Biochemist: Which surface of the target, a CpXC domain-containing protein from Bacteroidia, does this 65-residue minibinder cover?

Target: MYSNFICPKCRNALNVDRHVVFIVEKAEGTRGLLLMSAELGDYSIRNNPQIEIEEGERLEFYCPLCQTRLNVHYHPNLVRVLMVDEQDVESQVLFSRIVGQKSTYLIRDGKVEPFGFESSAYLDALM

Starting binder: SEFEELFDKVEEGIKSGGLDDFIEGIASLMNYLRNNPKKDKKKKKEIRRRIRKLIKIFKKERKKQ

The two are predicted to dock like this:
Amino acid sequence: MYSNFICPKCRNALNVDRHVVFIVEKAEGTRGLLLMSAELGDYSIRNNPQIEIEEGERLEFYCPLCQTRLNVHYHPNLVRVLMVDEQDVESQVLFSRIVGQKSTYLIRDGKVEPFGFESSAYLDALM
Amino acid sequence: SEFEELFDKVEEGIKSGGLDDFIEGIASLMNYLRNNPKKDKKKKKEIRRRIRKLIKIFKKERKKQ
Repeated sequence: MYSNFICPKCRNALNVDRHVVFIVEKAEGTRGLLLMSAELGDYSIRNNPQIEIEEGERLEFYCPLCQTRLNVHYHPNLVRVLMVDEQDVESQVLFSRIVGQKSTYLIRDGKVEPFGFESSAYLDALM
Repeated sequence: SEFEELFDKVEEGIKSGGLDDFIEGIASLMNYLRNNPKKDKKKKKEIRRRIRKLIKIFKKERKKQ
């Protein structure tokens, strides 16, 4: 069982099977569809073959349904979505928009739970 | 029109297809918008709305499985 991931603006669920769907944009303006695992700490991705994503690349993330930008204002490399568990408890999930950077943060009741090998990268900015 | 033919093809693929058809189909529609920069904001908004509806249809179909 895995939680639903929700757009913070339109509040539509972004899940398709075990994936969370985003529109992404490269610096040169090419857009694609990126699917991330719905399992926190799993950094596998799938994307359309026409968009070639390189490790270290910083992507823009957008909601595929309302097209709002998902970046947060307090850190240039973090993206924010909401997560709702089976008990309707809502949390914030932040992750790095830098390809290959394995840092995810679950924020619930003012507490930060880090995931991923590189999670120390942004922890100070969130505490 | 070229867009309507593409849209119909993507819609058909989504109804019968798996995740790969969804990914490639939606991406092709978004790239069409980028490669055909029309000045008409109203048409762009309508196209984005139609793409959004296709995504919702696919999500609903996958939940039935």

Structural biologist: The modelled site spans strands and neighbouring loops, mixing hydrophobic side chains with polar and charged ones. The starting design, though, cannot be placed on the target with confidence. All the structures and binding effects we discuss are computed, and none is measured.

Biochemist: What does changing Ile26 to Pro do, in the binder's second helix?

Structural biologist: It is predicted to impair binding. Neither design has a reliable pose, so contacts cannot explain it, although proline may disrupt the helix.

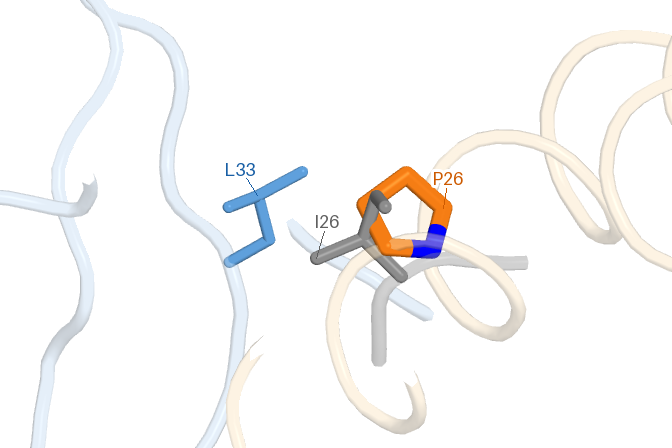
Ile26 to Pro near target Leu33, with the old side chain gray, the new one orange and target residues blue. Here and below, any dashes link polar atoms that lie close in one sampled model; the discussion ignores those that don't recur across predictions.

Biochemist: And Arg52 to Tyr, in the third helix?

Structural biologist: Predicted binding is about the same as for the starting design, which we keep. There is still no dependable pose to interpret.

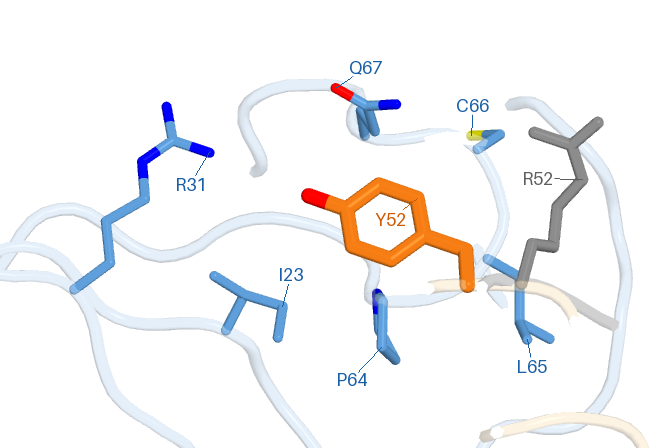
Arg52 to Tyr, with target Pro64, Leu65 and Gln67.

Biochemist: What about Arg62 to Leu, further along that helix?

Structural biologist: This variant is expected to be a weaker binder than the start. Its placement is also uncertain, leaving the cause unclear.

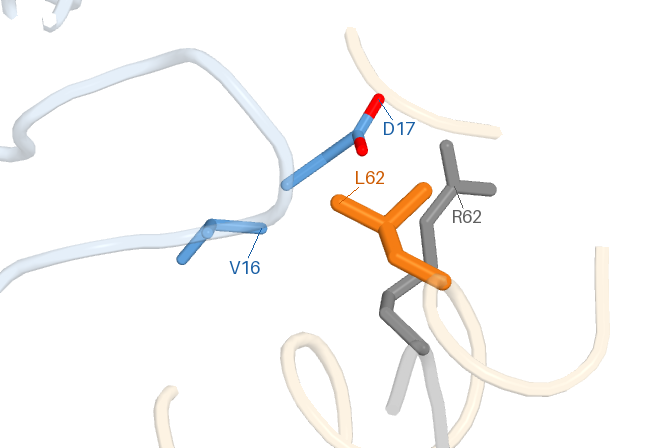
Arg62 to Leu, with target Val16 and Asp17.

Biochemist: How does Arg34 to Gln fare, in the second helix?

Structural biologist: The modelled interface improves, making this the best design so far. The binder now takes a defined position, with Gln34 hydrogen bonding to the backbone of target Gly29. Removing a positive charge near target Arg31 may also help.

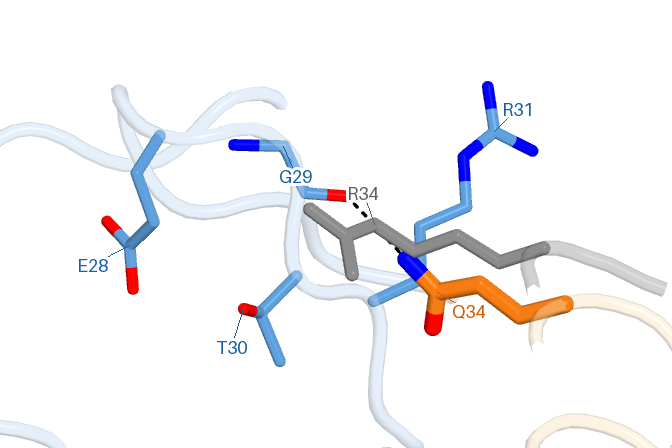
Arg34 to Gln, with target Gly29 and Arg31.

Biochemist: Keeping Gln34, what happens with Leu19 to Lys in the same helix?

Structural biologist: It is predicted to impair binding severely. Leu19 rests against target His19, Leu35 and Arg46, whereas the lysine variant has no convincing pose. A positive charge probably suits neither the hydrophobic contact nor the nearby arginine.

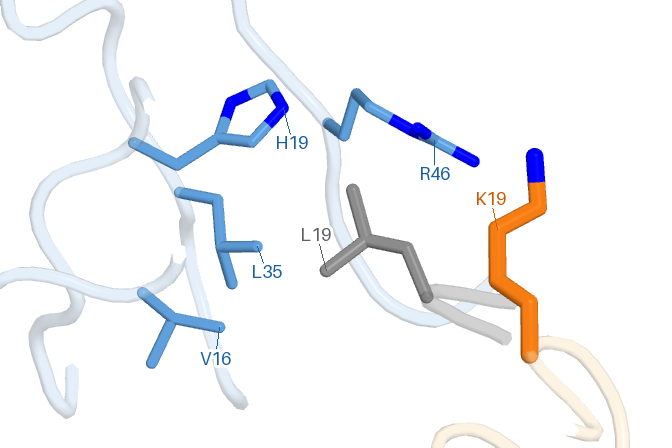
Leu19 to Lys, laid onto the earlier design's pose, with target His19, Leu35 and Arg46.

Biochemist: And Lys56 to Leu, in the third helix?

Structural biologist: That is expected to be a stronger binder, and the change is carried forward. Lysine only grazes target Leu65, while leucine packs against it, although binder Ile23 loses contact with target Arg46. The gain could come from the packing or from removing a charge beside a hydrophobic residue.

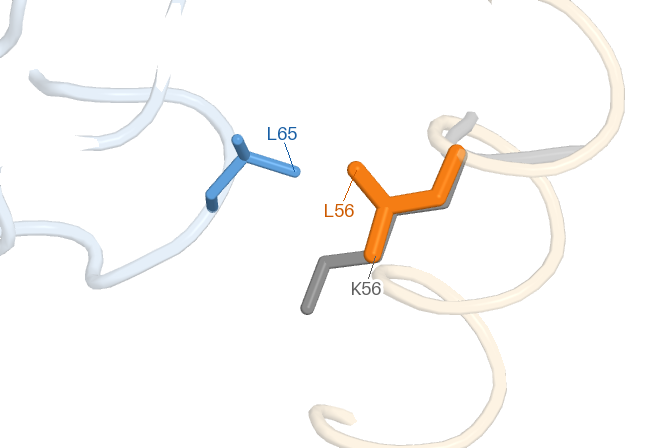
Lys56 to Leu, with target Leu65.

Biochemist: What if we then change Leu56 to Tyr?

Structural biologist: The modelled interface deteriorates, so leucine stays. Tyrosine still touches target Leu65 and adds a hydrogen bond to target Asn12, but binder Arg48 loses its hydrogen bond and packing with target Gln67. Accommodating the ring may cost more elsewhere than it gains locally.

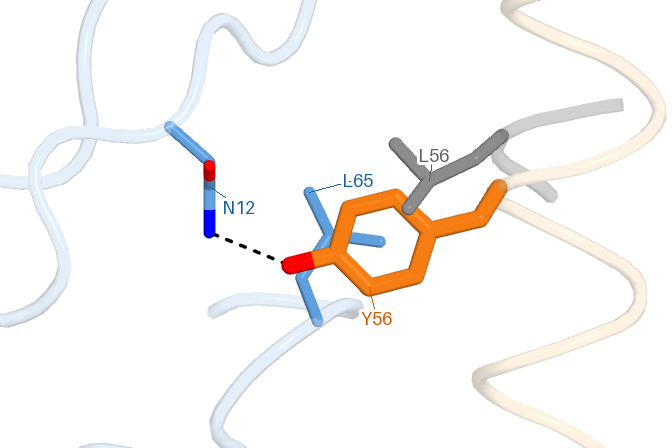
Leu56 to Tyr, with target Asn12 and Leu65.

Biochemist: What about Lys59 to Gln, one helical turn along?

Structural biologist: It is predicted to improve binding and joins the best design so far. Both residues hydrogen bond to the backbone of target Ala13 and Asn15, and glutamine gives up a contact with target Val16. A neutral amide may satisfy that backbone without the cost of partly burying a charge.

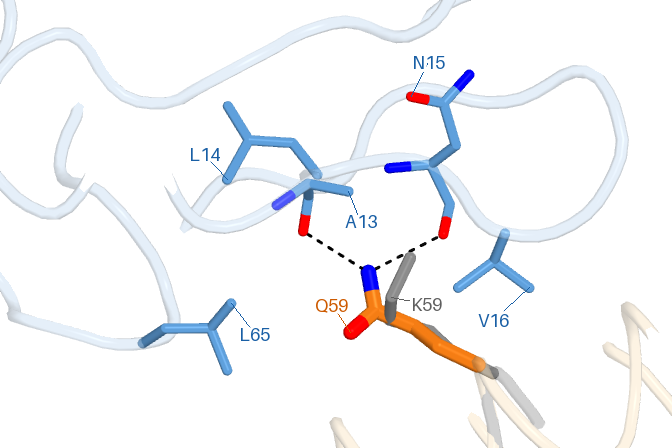
Lys59 to Gln, with target Ala13, Asn15 and Val16.

Biochemist: And Gln59 to Arg?

Structural biologist: We would expect a weaker binder. Arginine lies against target Ala13, Asn15 and Val16, but keeps only the Asn15 backbone hydrogen bond. The lost bond and restored charge may outweigh the extra packing.

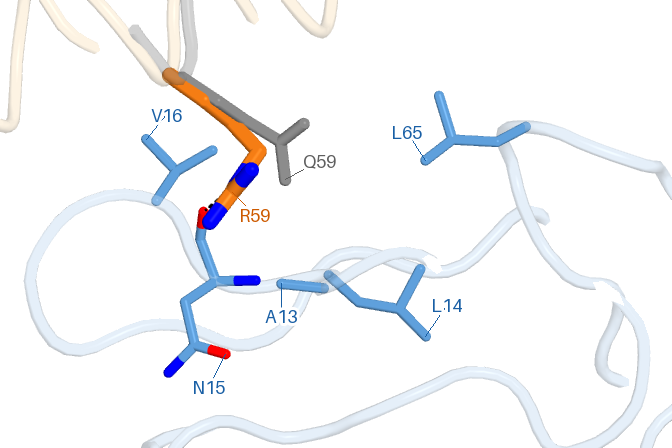
Gln59 to Arg, with target Ala13, Asn15 and Val16.

Biochemist: What does Ile55 to Val do, also in the third helix?

Structural biologist: The modelled interface deteriorates. Isoleucine reaches target Pro64 and Leu65, while the shorter valine reaches only Leu65, suggesting that the extra carbon fills useful space. Elsewhere, binder Arg62 gains contact with target Val16, and binder Met30 loses contact with target Arg31.

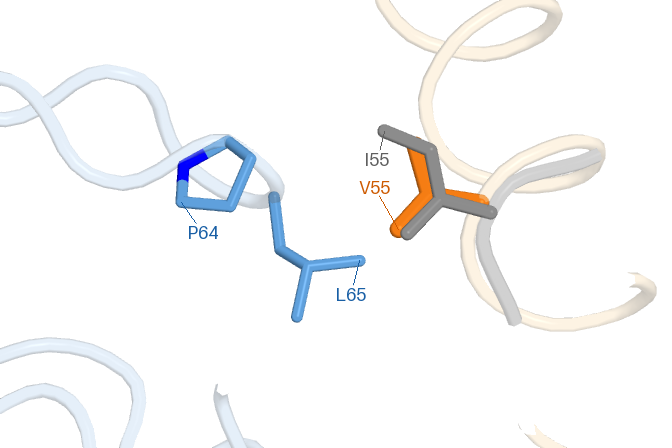
Ile55 to Val, with target Pro64 and Leu65.

Biochemist: How about Leu56 to Gln?

Structural biologist: Predicted binding is essentially unchanged, and leucine is retained. Glutamine merely brushes target Asn12 and Leu65, and binder Met30 loses contact with target Arg31. The earlier gain here may therefore owe more to removing lysine than to leucine's packing.

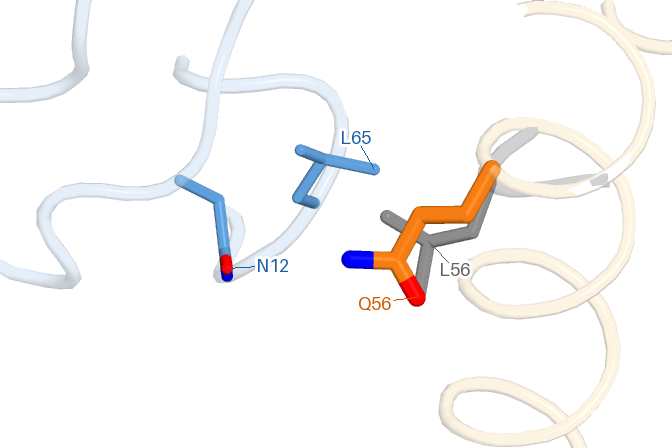
Leu56 to Gln, with target Asn12 and Leu65.

Biochemist: And Phe22 to Leu, in the second helix?

Structural biologist: This change is predicted to impair binding. The ring spans target Val16 and Val21, but leucine touches only Val16. Other contacts come and go, and binder Gln34 loses its hydrogen bond, so the ring may help seat the whole binder.

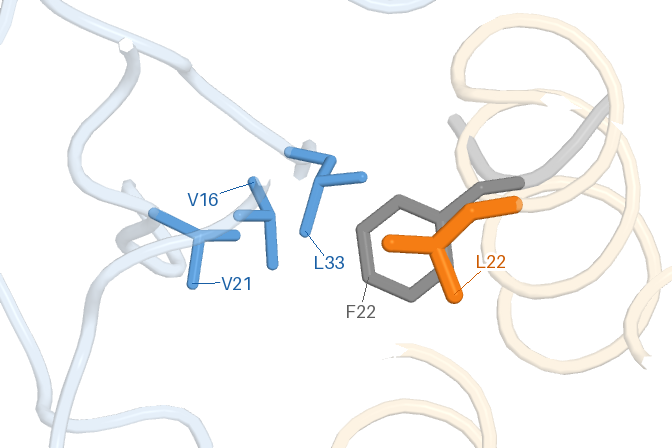
Phe22 to Leu, with target Val16, Val21 and Leu33.

Biochemist: What comes of Arg62 to His?

Structural biologist: The variant is expected to be a weaker binder. In the best design so far, Arg62 forms a salt bridge with target Asp17. Histidine makes no lasting target contact, probably because it is shorter and mostly uncharged. Binder Met30 gains contact with target Leu33, apparently without compensating.

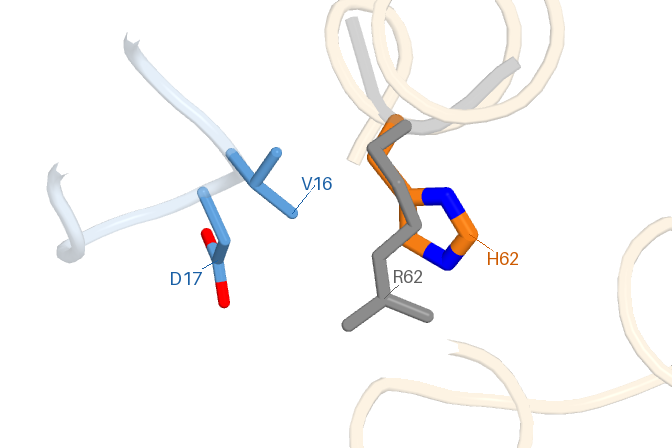
Arg62 to His, with target Val16 and Asp17.

Biochemist: And Gln59 to Phe?

Structural biologist: The modelled interface deteriorates sharply, and the binder can no longer be placed reliably. Phenylalanine's side chain cannot replace the hydrogen bonds to target Ala13 and Asn15, and its bulk may crowd that loop.

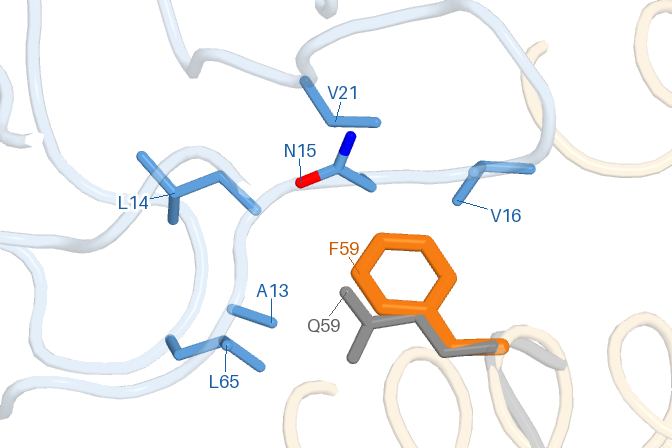
Gln59 to Phe, laid onto the earlier design's pose, with target Ala13, Asn15 and Val16.

Biochemist: What about Asn31 to Glu, in the second helix?

Structural biologist: It makes little difference to predicted binding and is not kept. Asparagine scarcely reaches target Arg31, and glutamate forms no persistent contact. Placing opposite charges near each other does not guarantee a salt bridge.

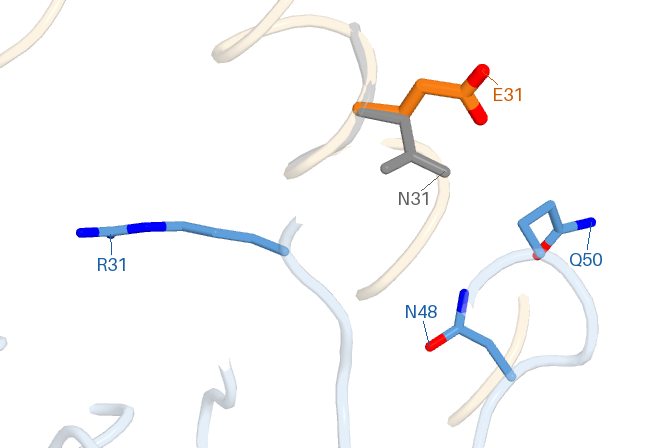
Asn31 to Glu, with target Arg31, Asn48 and Gln50.

Biochemist: And next door, Met30 to Ile?

Structural biologist: The modelled interface improves, and this becomes the best design so far. Isoleucine keeps methionine's contacts with target Ile23 and Arg31 but drops the one with Gly32. The contacts do not explain the gain, though a less flexible side chain may be cheaper to hold in place.

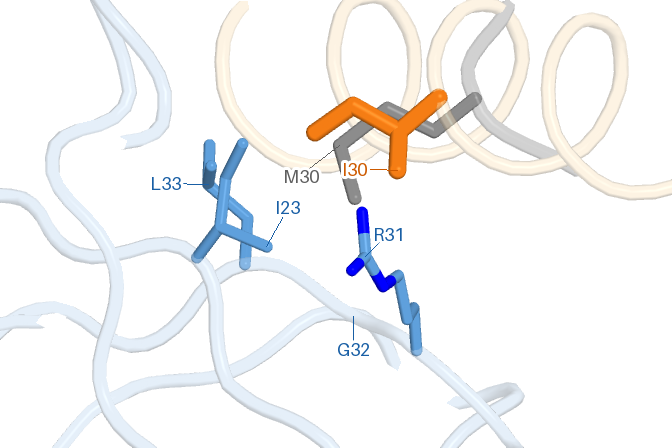
Met30 to Ile, with target Ile23, Arg31 and Gly32.

Biochemist: How does Arg48 to Gln fare, in the third helix?

Structural biologist: Expected binding holds roughly level, so arginine stays. Both residues touch and hydrogen bond to target Gln67, suggesting that this contact needs no positive charge.

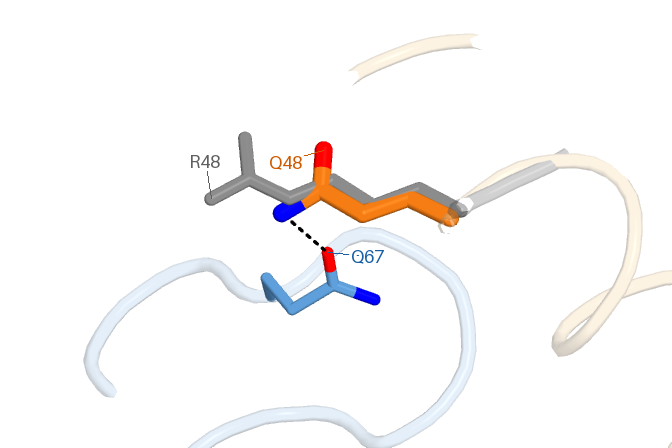
Arg48 to Gln, with target Gln67.

Biochemist: And Ile23 to Trp, in the binder's second helix?

Structural biologist: That is expected to be a far weaker binder. Isoleucine nestles among target Leu35, Arg46, Asn47 and Asn48, while tryptophan leaves no trustworthy pose. Its double ring is probably too large for the space.

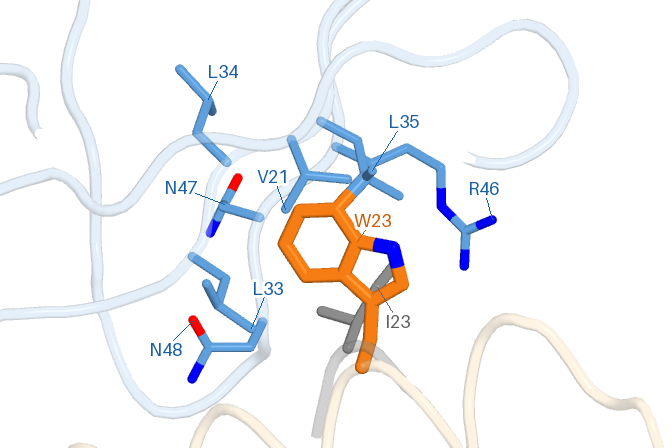
Binder Ile23 to Trp, with target Leu35, Arg46, Asn47 and Asn48.

Biochemist: Which design is best overall?

Structural biologist: The one combining Arg34 to Gln, Lys56 to Leu, Lys59 to Gln and Met30 to Ile. It has a confidently modelled interface and is expected to be a much stronger binder than the start.

Final binder: SEFEELFDKVEEGIKSGGLDDFIEGIASLINYLQNNPKKDKKKKKEIRRRIRKLILIFQKERKKQ

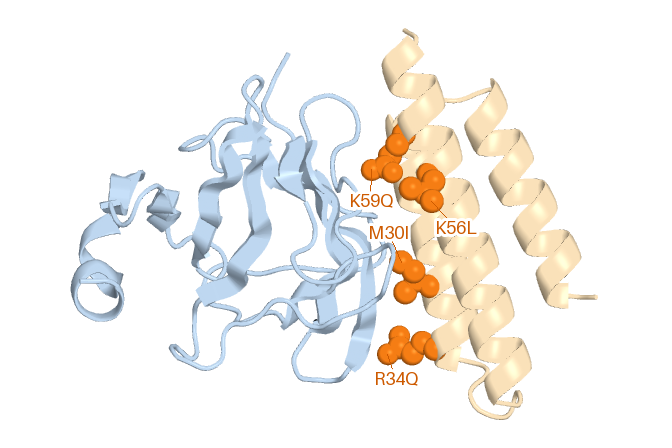
The final complex, with the target pale blue, the binder pale orange and side chains that differ from the start as orange spheres.

Biochemist: So what does this target want from a binder?

Structural biologist: The predictions favor well-fitted hydrophobic side chains on the binder's second helix, mainly against the target's strands: leucine at 19, an aromatic ring at 22, and isoleucine at 23 and 30. On the third helix, they favor Ile55 against target Pro64 and Leu65, with leucine or glutamine at 56.

Around that core, they favor neutral glutamines at binder positions 34 and 59 to hydrogen bond with the target's backbone, and Arg62 to pair with target Asp17. Either arginine or glutamine serves at 48.

They argue against lysine at binder position 19, proline at 26, positive charge at 34, 56 or 59, bulky rings at 23, 56 or 59, and smaller side chains at 22, 55 or 62.